Target, a ketosteroid isomerase-like protein from Streptosporangiaceae: MRIDEFFATYAAALVAGDLDGIAAAYAYPCLILADDFSLAVQEAAEVKRAFDGAAERHRAQGLVGARPLVGAVDKVTERLVDVDVRWEYLDDGGVVRERDHYRYTLHLGEGGEAAIRVVVAIPG

Starting nanobody binder, numbered sequentially along its chain: QLQLVESGGGLVQAGGSMRLSCAASGSIDGNLHGWHRQAPGKQRELVAAIYDDKTRYDDSVKGRFTISRDNTKNTVYLQMNSLKVEDTAVYYCARFDLSRLSFDYWGQGTQVTVSS

Here is the predicted structure of the unmutated complex.
Amino acid sequence: MRIDEFFATYAAALVAGDLDGIAAAYAYPCLILADDFSLAVQEAAEVKRAFDGAAERHRAQGLVGARPLVGAVDKVTERLVDVDVRWEYLDDGGVVRERDHYRYTLHLGEGGEAAIRVVVAIPG
Amino acid sequence: QLQLVESGGGLVQAGGSMRLSCAASGSIDGNLHGWHRQAPGKQRELVAAIYDDKTRYDDSVKGRFTISRDNTKNTVYLQMNSLKVEDTAVYYCARFDLSRLSFDYWGQGTQVTVSS
Repeated sequence: MRIDEFFATYAAALVAGDLDGIAAAYAYPCLILADDFSLAVQEAAEVKRAFDGAAERHRAQGLVGARPLVGAVDKVTERLVDVDVRWEYLDDGGVVRERDHYRYTLHLGEGGEAAIRVVVAIPG
Repeated sequence: QLQLVESGGGLVQAGGSMRLSCAASGSIDGNLHGWHRQAPGKQRELVAAIYDDKTRYDDSVKGRFTISRDNTKNTVYLQMNSLKVEDTAVYYCARFDLSRLSFDYWGQGTQVTVSS
């Protein structure tokens, strides 16, 4: 699977509030890292709980789109790829209102399927 | 809209104890909550966090502070024992948005003052 296609599929699930599609983007356990917090997510149910209602909350803030800008891609090993992604969150006029910046470590399965194993929240 | 309201702060002697409460306007079940503090002239720092039954503490408070919650009351607690003058700060209750990986919801803060 192409890296940009993976994030496009994931973005569509996020915008739709498709909890099954969101959880399917992850492999378990998955490690979430931020400057002052870390969490190991052990199963899909935890991801579904974390994202439950998130699409509705974004819409209540006027955010109806999510655009993943895939930056640097670093093949760390044959099956581990680090990906820099800047997220743009769009209002109904297509104006970028908010942004997030994450680094993902994707694991590539034998069939080339990708899943998130690590997410690093990057300030700014 | 979610609201978080802290209570229980005040003046306490060093070595004393105090319990802070954080009342949420909605369910806290399945959500990550934290207590942060900010001393004068310092940056706000995470003191303790709770997610389901998992807890995490800053090294400066381990063994002295305990975070807990009561889902039936939609309330998060911080039990503070063996208080030190350096624990003096405004304490904030916050909820972490795992979908954004940030603390996006904050209470107004409650002052804790530890006198020697």

Every structure and every effect on binding described here is a computational prediction, not a measurement.

## Candidate 1

Problem: What follows from mutating leucine 98 to isoleucine in the binder's CDR3 loop?

Solution: Binding is expected to stay about the same, so the starting design remains the parent. Isoleucine keeps leucine's contact with target Ala50 and adds Ile32 and Phe51, without evident benefit.

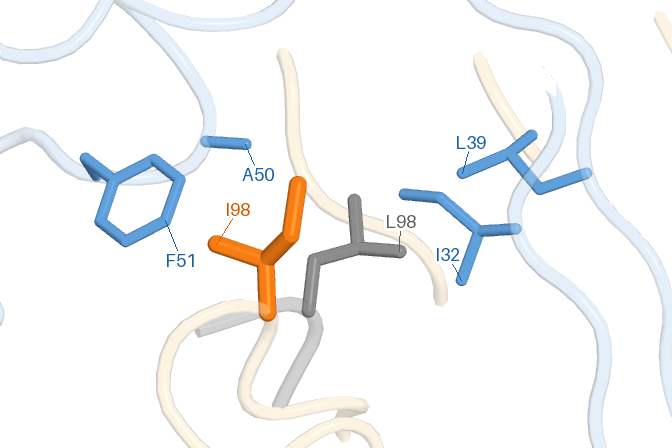
Leucine 98 to isoleucine, old side chain gray and new orange, with target Ile32, Ala50 and Phe51 in blue. Here and below, any dashes link polar atoms that lie close in one sampled model; the text counts only contacts that most of the models share.

## Candidate 2

Problem: How does serine 99 to tyrosine, also in CDR3, fare?

Solution: It is expected to help, and the candidate becomes the parent. Serine rests against target Phe51, while tyrosine also reaches Leu14, Ala54, His58 and Tyr89. A ring plausibly suits this largely nonpolar pocket, though that need not explain the gain: elsewhere, binder Asp97 acquires a hydrogen bond to target His58.

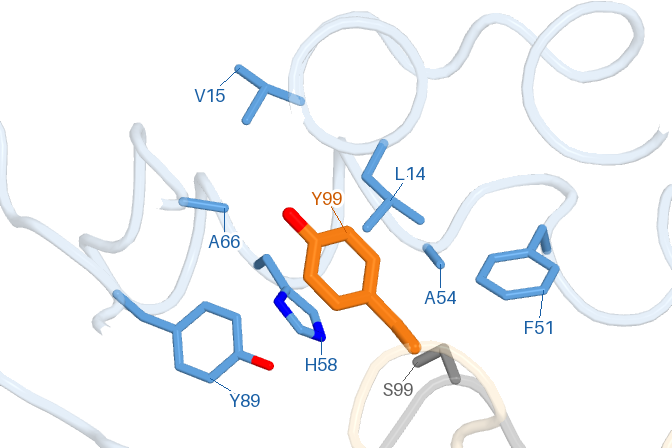
Serine 99 to tyrosine among target Leu14, Phe51, His58 and Tyr89.

## Candidate 3

Problem: What if glycine 30 to tyrosine in CDR1 accompanies tyrosine 99 to leucine?

Solution: The pair is expected to hurt and is dropped. Tyr30 leans on target Arg49, which glycine only grazes. Leu99 loses target Ala54 and Tyr89 but gains a backbone hydrogen bond to Tyr102. Either mutation could be responsible.

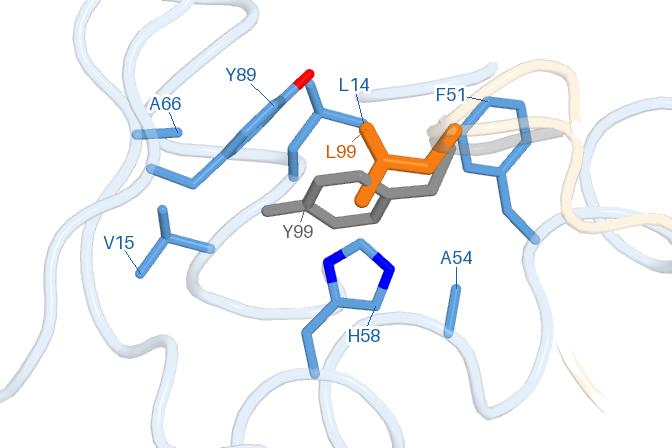
Tyrosine 99 to leucine beside target Leu14, Phe51, His58 and Tyr89.

## Candidate 4

Problem: What comes of glycine 30 to tryptophan with lysine 54 to threonine in CDR2?

Solution: Together they are expected to hurt, so the parent stays. Trp30 meets target Arg49, and Thr54 gives up lysine's faint contact with target Ala40 and Gln42. Hydrogen bonds from binder Tyr51 and Tyr105 to target Glu46 and Arg57, respectively, disappear, which may contribute.

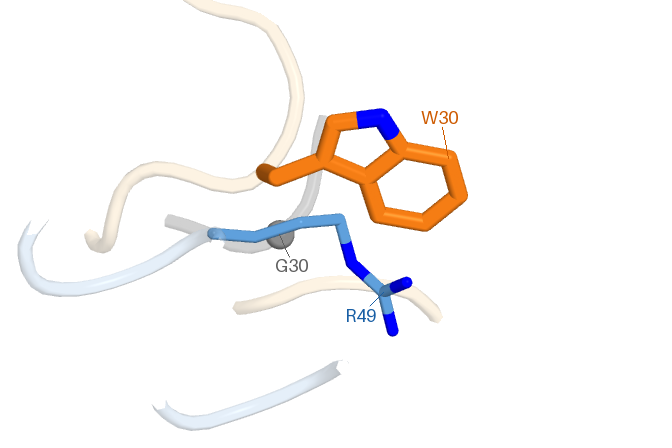
Glycine 30 to tryptophan next to target Arg49.

## Candidate 5

Problem: Within CDR3, what do leucine 98 to aspartate and arginine 100 to serine do?

Solution: They are expected to hurt greatly and are discarded. In the parent, Leu98 nestles against target Ile32, Ala50 and Phe51, while Arg100 forms salt bridges with target Glu98 and Asp100. The candidate cannot be placed reliably, so its contacts are unknown. Both putting charge on a nonpolar patch and removing salt bridges are plausible costs.

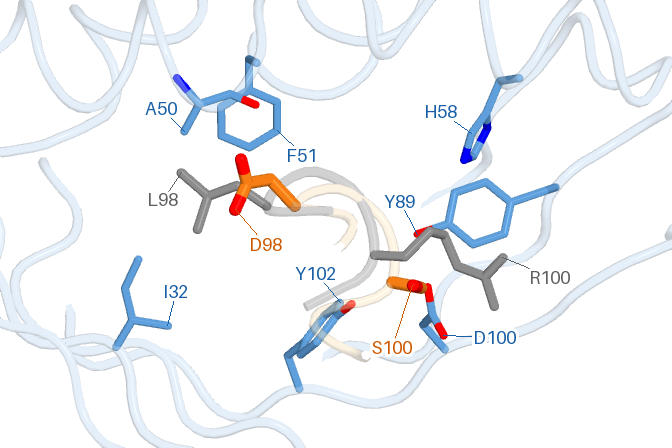
Leucine 98 to aspartate and arginine 100 to serine, with target Ile32, Phe51 and Asp100.

## Candidate 6

Problem: Does phenylalanine 96 to leucine in CDR3 matter?

Solution: No real change is expected, and the parent is kept. Both side chains lie against target Phe37, suggesting that this contact does not require an aromatic partner.

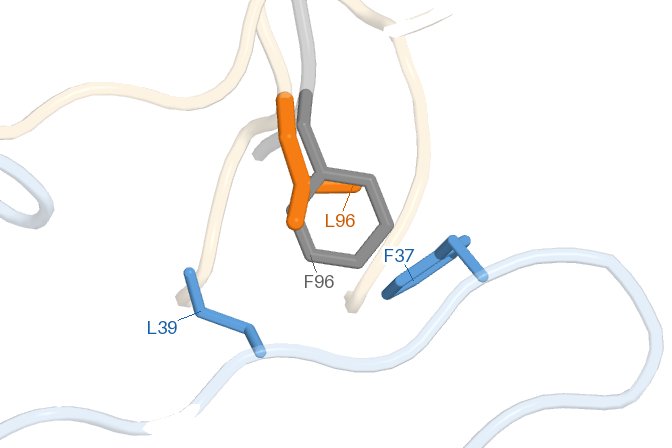
Phenylalanine 96 to leucine near target Phe37 and Leu39.

## Candidate 7

Problem: What is the effect of leucine 101 to isoleucine in CDR3?

Solution: This mutation is expected to help and is carried forward. Both residues touch target Ile32, Tyr102, Val119 and Ala121, so the contacts do not explain the gain. Branching nearer the backbone may fit this hydrophobic strand surface better.

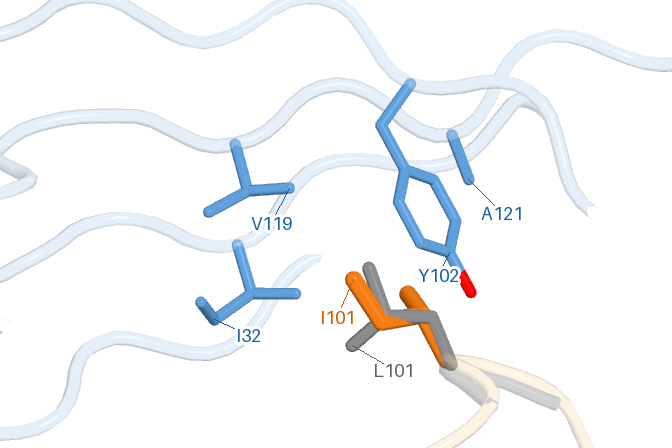
Leucine 101 to isoleucine against target Ile32, Tyr102, Val119 and Ala121.

## Candidate 8

Problem: How does alanine 49 to valine in CDR2 combine with tyrosine 99 to aspartate?

Solution: The combination is expected to hurt, and neither is kept. Binder position 49 has no stable target contact before or after. Asp99 hydrogen-bonds to target His58 but loses Leu14 and Tyr89, and binder Asp97 loses its own bond to that histidine. Burying a charge may be costly, although valine could also be responsible.

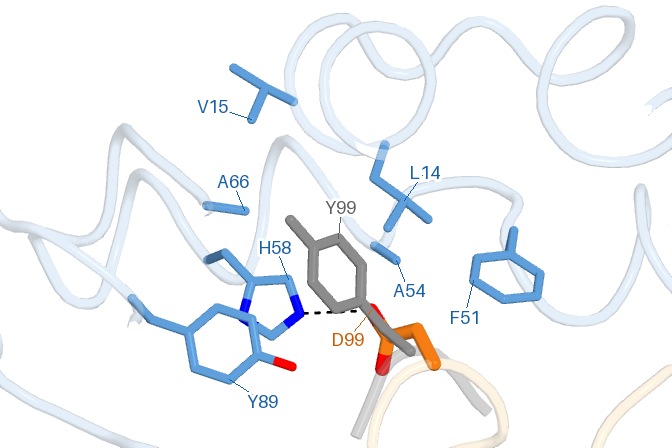
Tyrosine 99 to aspartate among target Leu14, Phe51, His58 and Tyr89.

## Candidate 9

Problem: What does asparagine 31 to histidine do in CDR1?

Solution: It is expected to be neutral, leaving the parent in place. Asparagine only brushes target Arg49 and Ala50, whereas histidine hydrogen-bonds to the former's backbone and rests on the latter. These closer contacts bring no clear advantage.

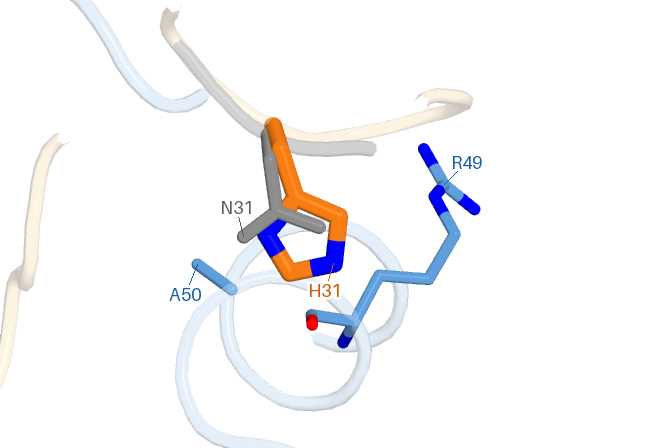
Asparagine 31 to histidine beside target Arg49 and Ala50.

## Candidate 10

Problem: Back in CDR3, how does leucine 98 to methionine compare?

Solution: Little difference is expected, so leucine stays. Methionine holds on to target Ala50 and Phe51 but loses Ile32. The patch seems to tolerate several hydrophobic shapes.

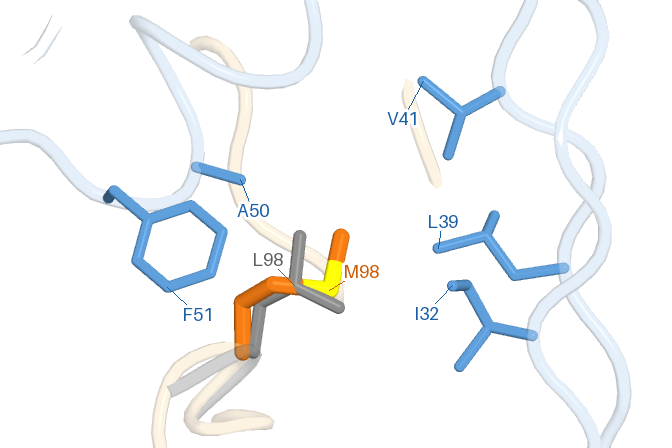
Leucine 98 to methionine with target Ile32, Ala50 and Phe51.

## Candidate 11

Problem: What happens with glycine 30 to asparagine alone?

Solution: The mutation is expected to hurt, and glycine is retained. Asparagine contacts target Arg49 and hydrogen-bonds to target Asp52, where glycine hardly engages the surface. The new contacts do not account for the loss; CDR1 may need glycine's small size or backbone freedom.

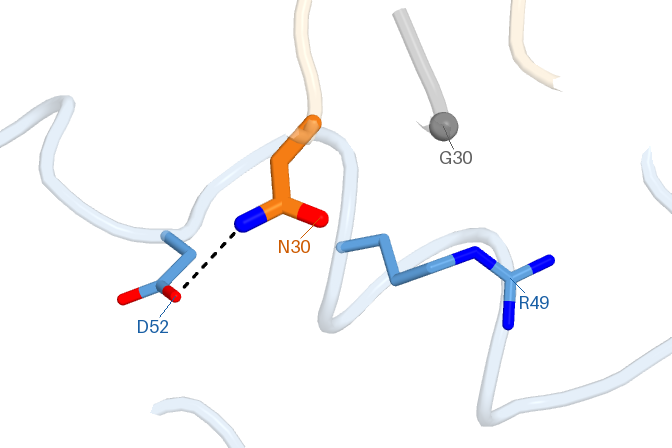
Glycine 30 to asparagine near target Arg49 and Asp52.

## Candidate 12

Problem: What results from phenylalanine 96 to leucine plus aspartate 104 to alanine, both in CDR3?

Solution: The two are expected to help and enter the parent. Leu96 touches target Phe37, which Phe96 no longer does consistently, while neither residue at 104 makes lasting target contact. Binder Ile101 also gains target Phe37, and binder Leu32 shifts from that ring to target Leu39. Leu96 alone is neutral in an earlier parent and Ala104 is untested alone, so neither earns sole credit.

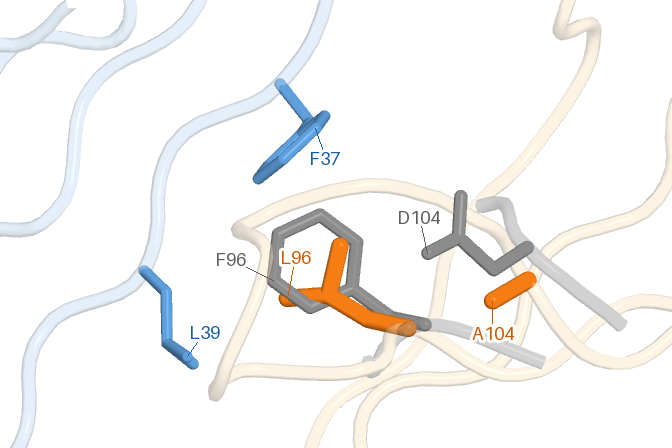
Phenylalanine 96 to leucine and aspartate 104 to alanine, with target Phe37 and Leu39.

## Candidate 13

Problem: How does the binder respond to leucine 32 to methionine in CDR1?

Solution: Methionine is expected to help and is adopted. Leucine contacts target Leu39, while methionine reaches Phe37 as well. Its longer, flexible chain may settle more easily over these nonpolar strand residues.

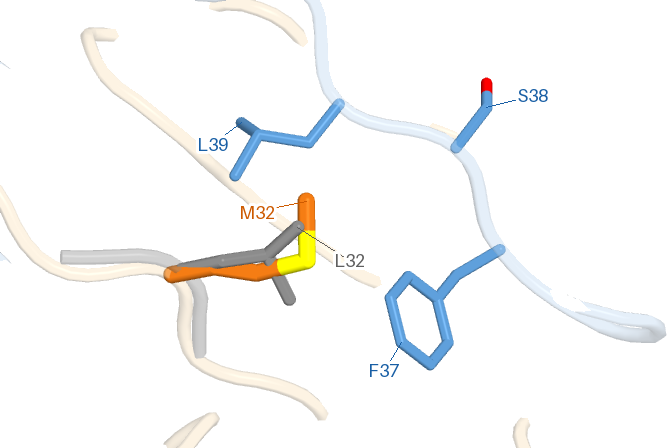
Leucine 32 to methionine beside target Phe37, Ser38 and Leu39.

## Candidate 14

Problem: What about aspartate 29 to glutamate with glycine 30 to lysine in CDR1?

Solution: This pairing is expected to hurt badly, so the parent stands. Glu29 loses aspartate's salt bridge to target Arg49, and Lys30 brings a positive side chain against that same arginine. The lost bridge, charge repulsion and removal of glycine could each contribute.

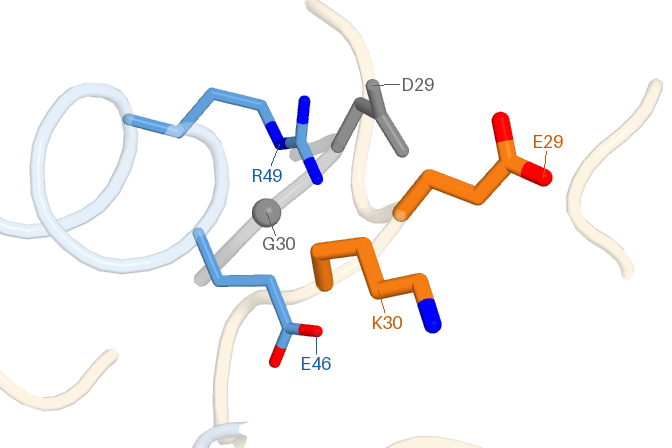
Aspartate 29 to glutamate and glycine 30 to lysine near target Glu46 and Arg49.

## Candidate 15

Problem: In CDR2, what does arginine 56 to glutamine bring?

Solution: It is expected to help, giving a new parent. Arginine has no persistent target contact at this stage. Glutamine lies against target Phe37 and hydrogen-bonds to the backbone of Ser38, so a shorter, neutral amide appears to suit this strand.

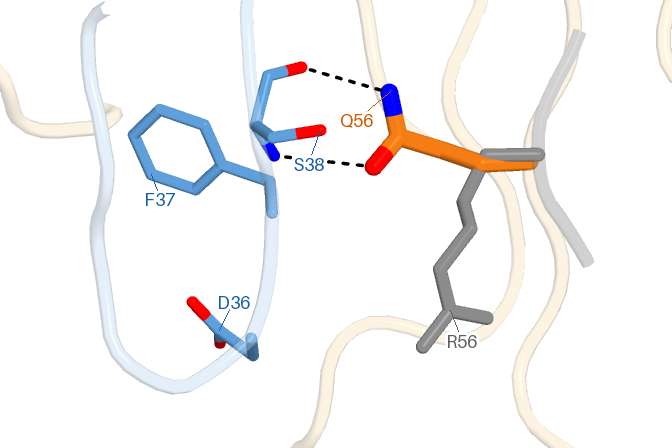
Arginine 56 to glutamine alongside target Asp36, Phe37 and Ser38.

## Candidate 16

Problem: Where does tyrosine 99 to alanine lead?

Solution: Predicted binding is about level, and tyrosine stays. Alanine keeps only target Phe51, giving up Leu14, Ala54, His58 and Tyr89. The contacts do not explain the tie, which suggests the ring's extra packing is dispensable in this parent.

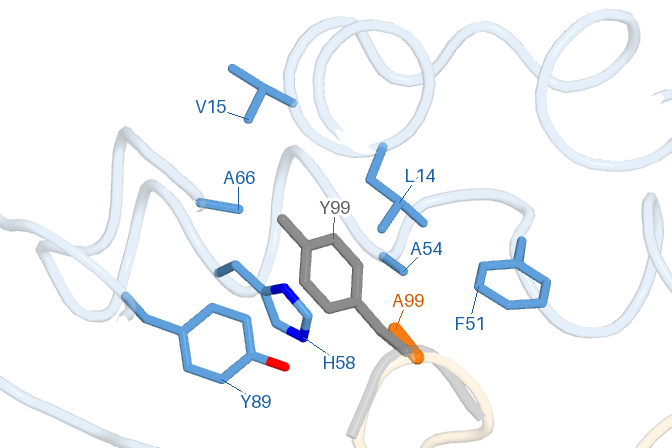
Tyrosine 99 to alanine with target Leu14, Phe51, His58 and Tyr89.

## Candidate 17

Problem: How does tyrosine 99 to tryptophan fare?

Solution: It is expected neither to help nor to hurt, so the parent is unchanged. Tryptophan retains tyrosine's contacts, adding target Ala55 and a backbone hydrogen bond to Tyr102. The pocket seems to accept extra bulk without rewarding it.

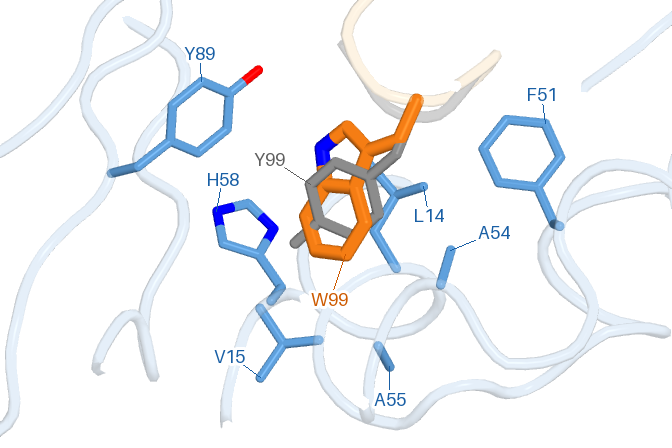
Tyrosine 99 to tryptophan among target Phe51, Ala55, His58 and Tyr89.

## What the predictions favor

The best design overall is candidate 15: QLQLVESGGGLVQAGGSMRLSCAASGSIDGNMHGWHRQAPGKQRELVAAIYDDKTQYDDSVKGRFTISRDNTKNTVYLQMNSLKVEDTAVYYCARLDLYRISFAYWGQGTQVTVSS

It is predicted to bind far better than the starting design. It carries leucine 32 to methionine, arginine 56 to glutamine, phenylalanine 96 to leucine, serine 99 to tyrosine, leucine 101 to isoleucine and aspartate 104 to alanine.

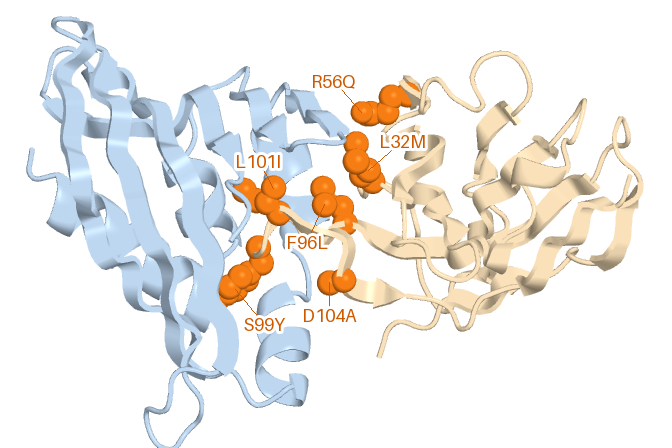
The final complex, target pale blue and binder pale orange, with side chains that differ from the start as orange spheres.

CDR3 carries most of the modelled interface. The predictions favor a hydrophobic residue at binder position 98 against target Ala50 and Phe51, and isoleucine at 101 against target Ile32, Tyr102, Val119 and Ala121. Binder Arg100 complements target Glu98 and Asp100, though its contribution is never isolated. At binder position 99, tyrosine beats serine, but alanine and tryptophan match it in a later parent.

Along the target strand from Phe37 to Leu39, the favored binder residues are a flexible, nonpolar Met32, a hydrogen-bonding Gln56, and Leu96 when accompanied by Ala104.

The predictions disfavor replacing binder Gly30, even when that adds contacts. More tentatively, since the evidence comes from paired mutations, they argue against aspartate at binder positions 98 or 99 and against giving up the salt bridges of binder Asp29 and Arg100.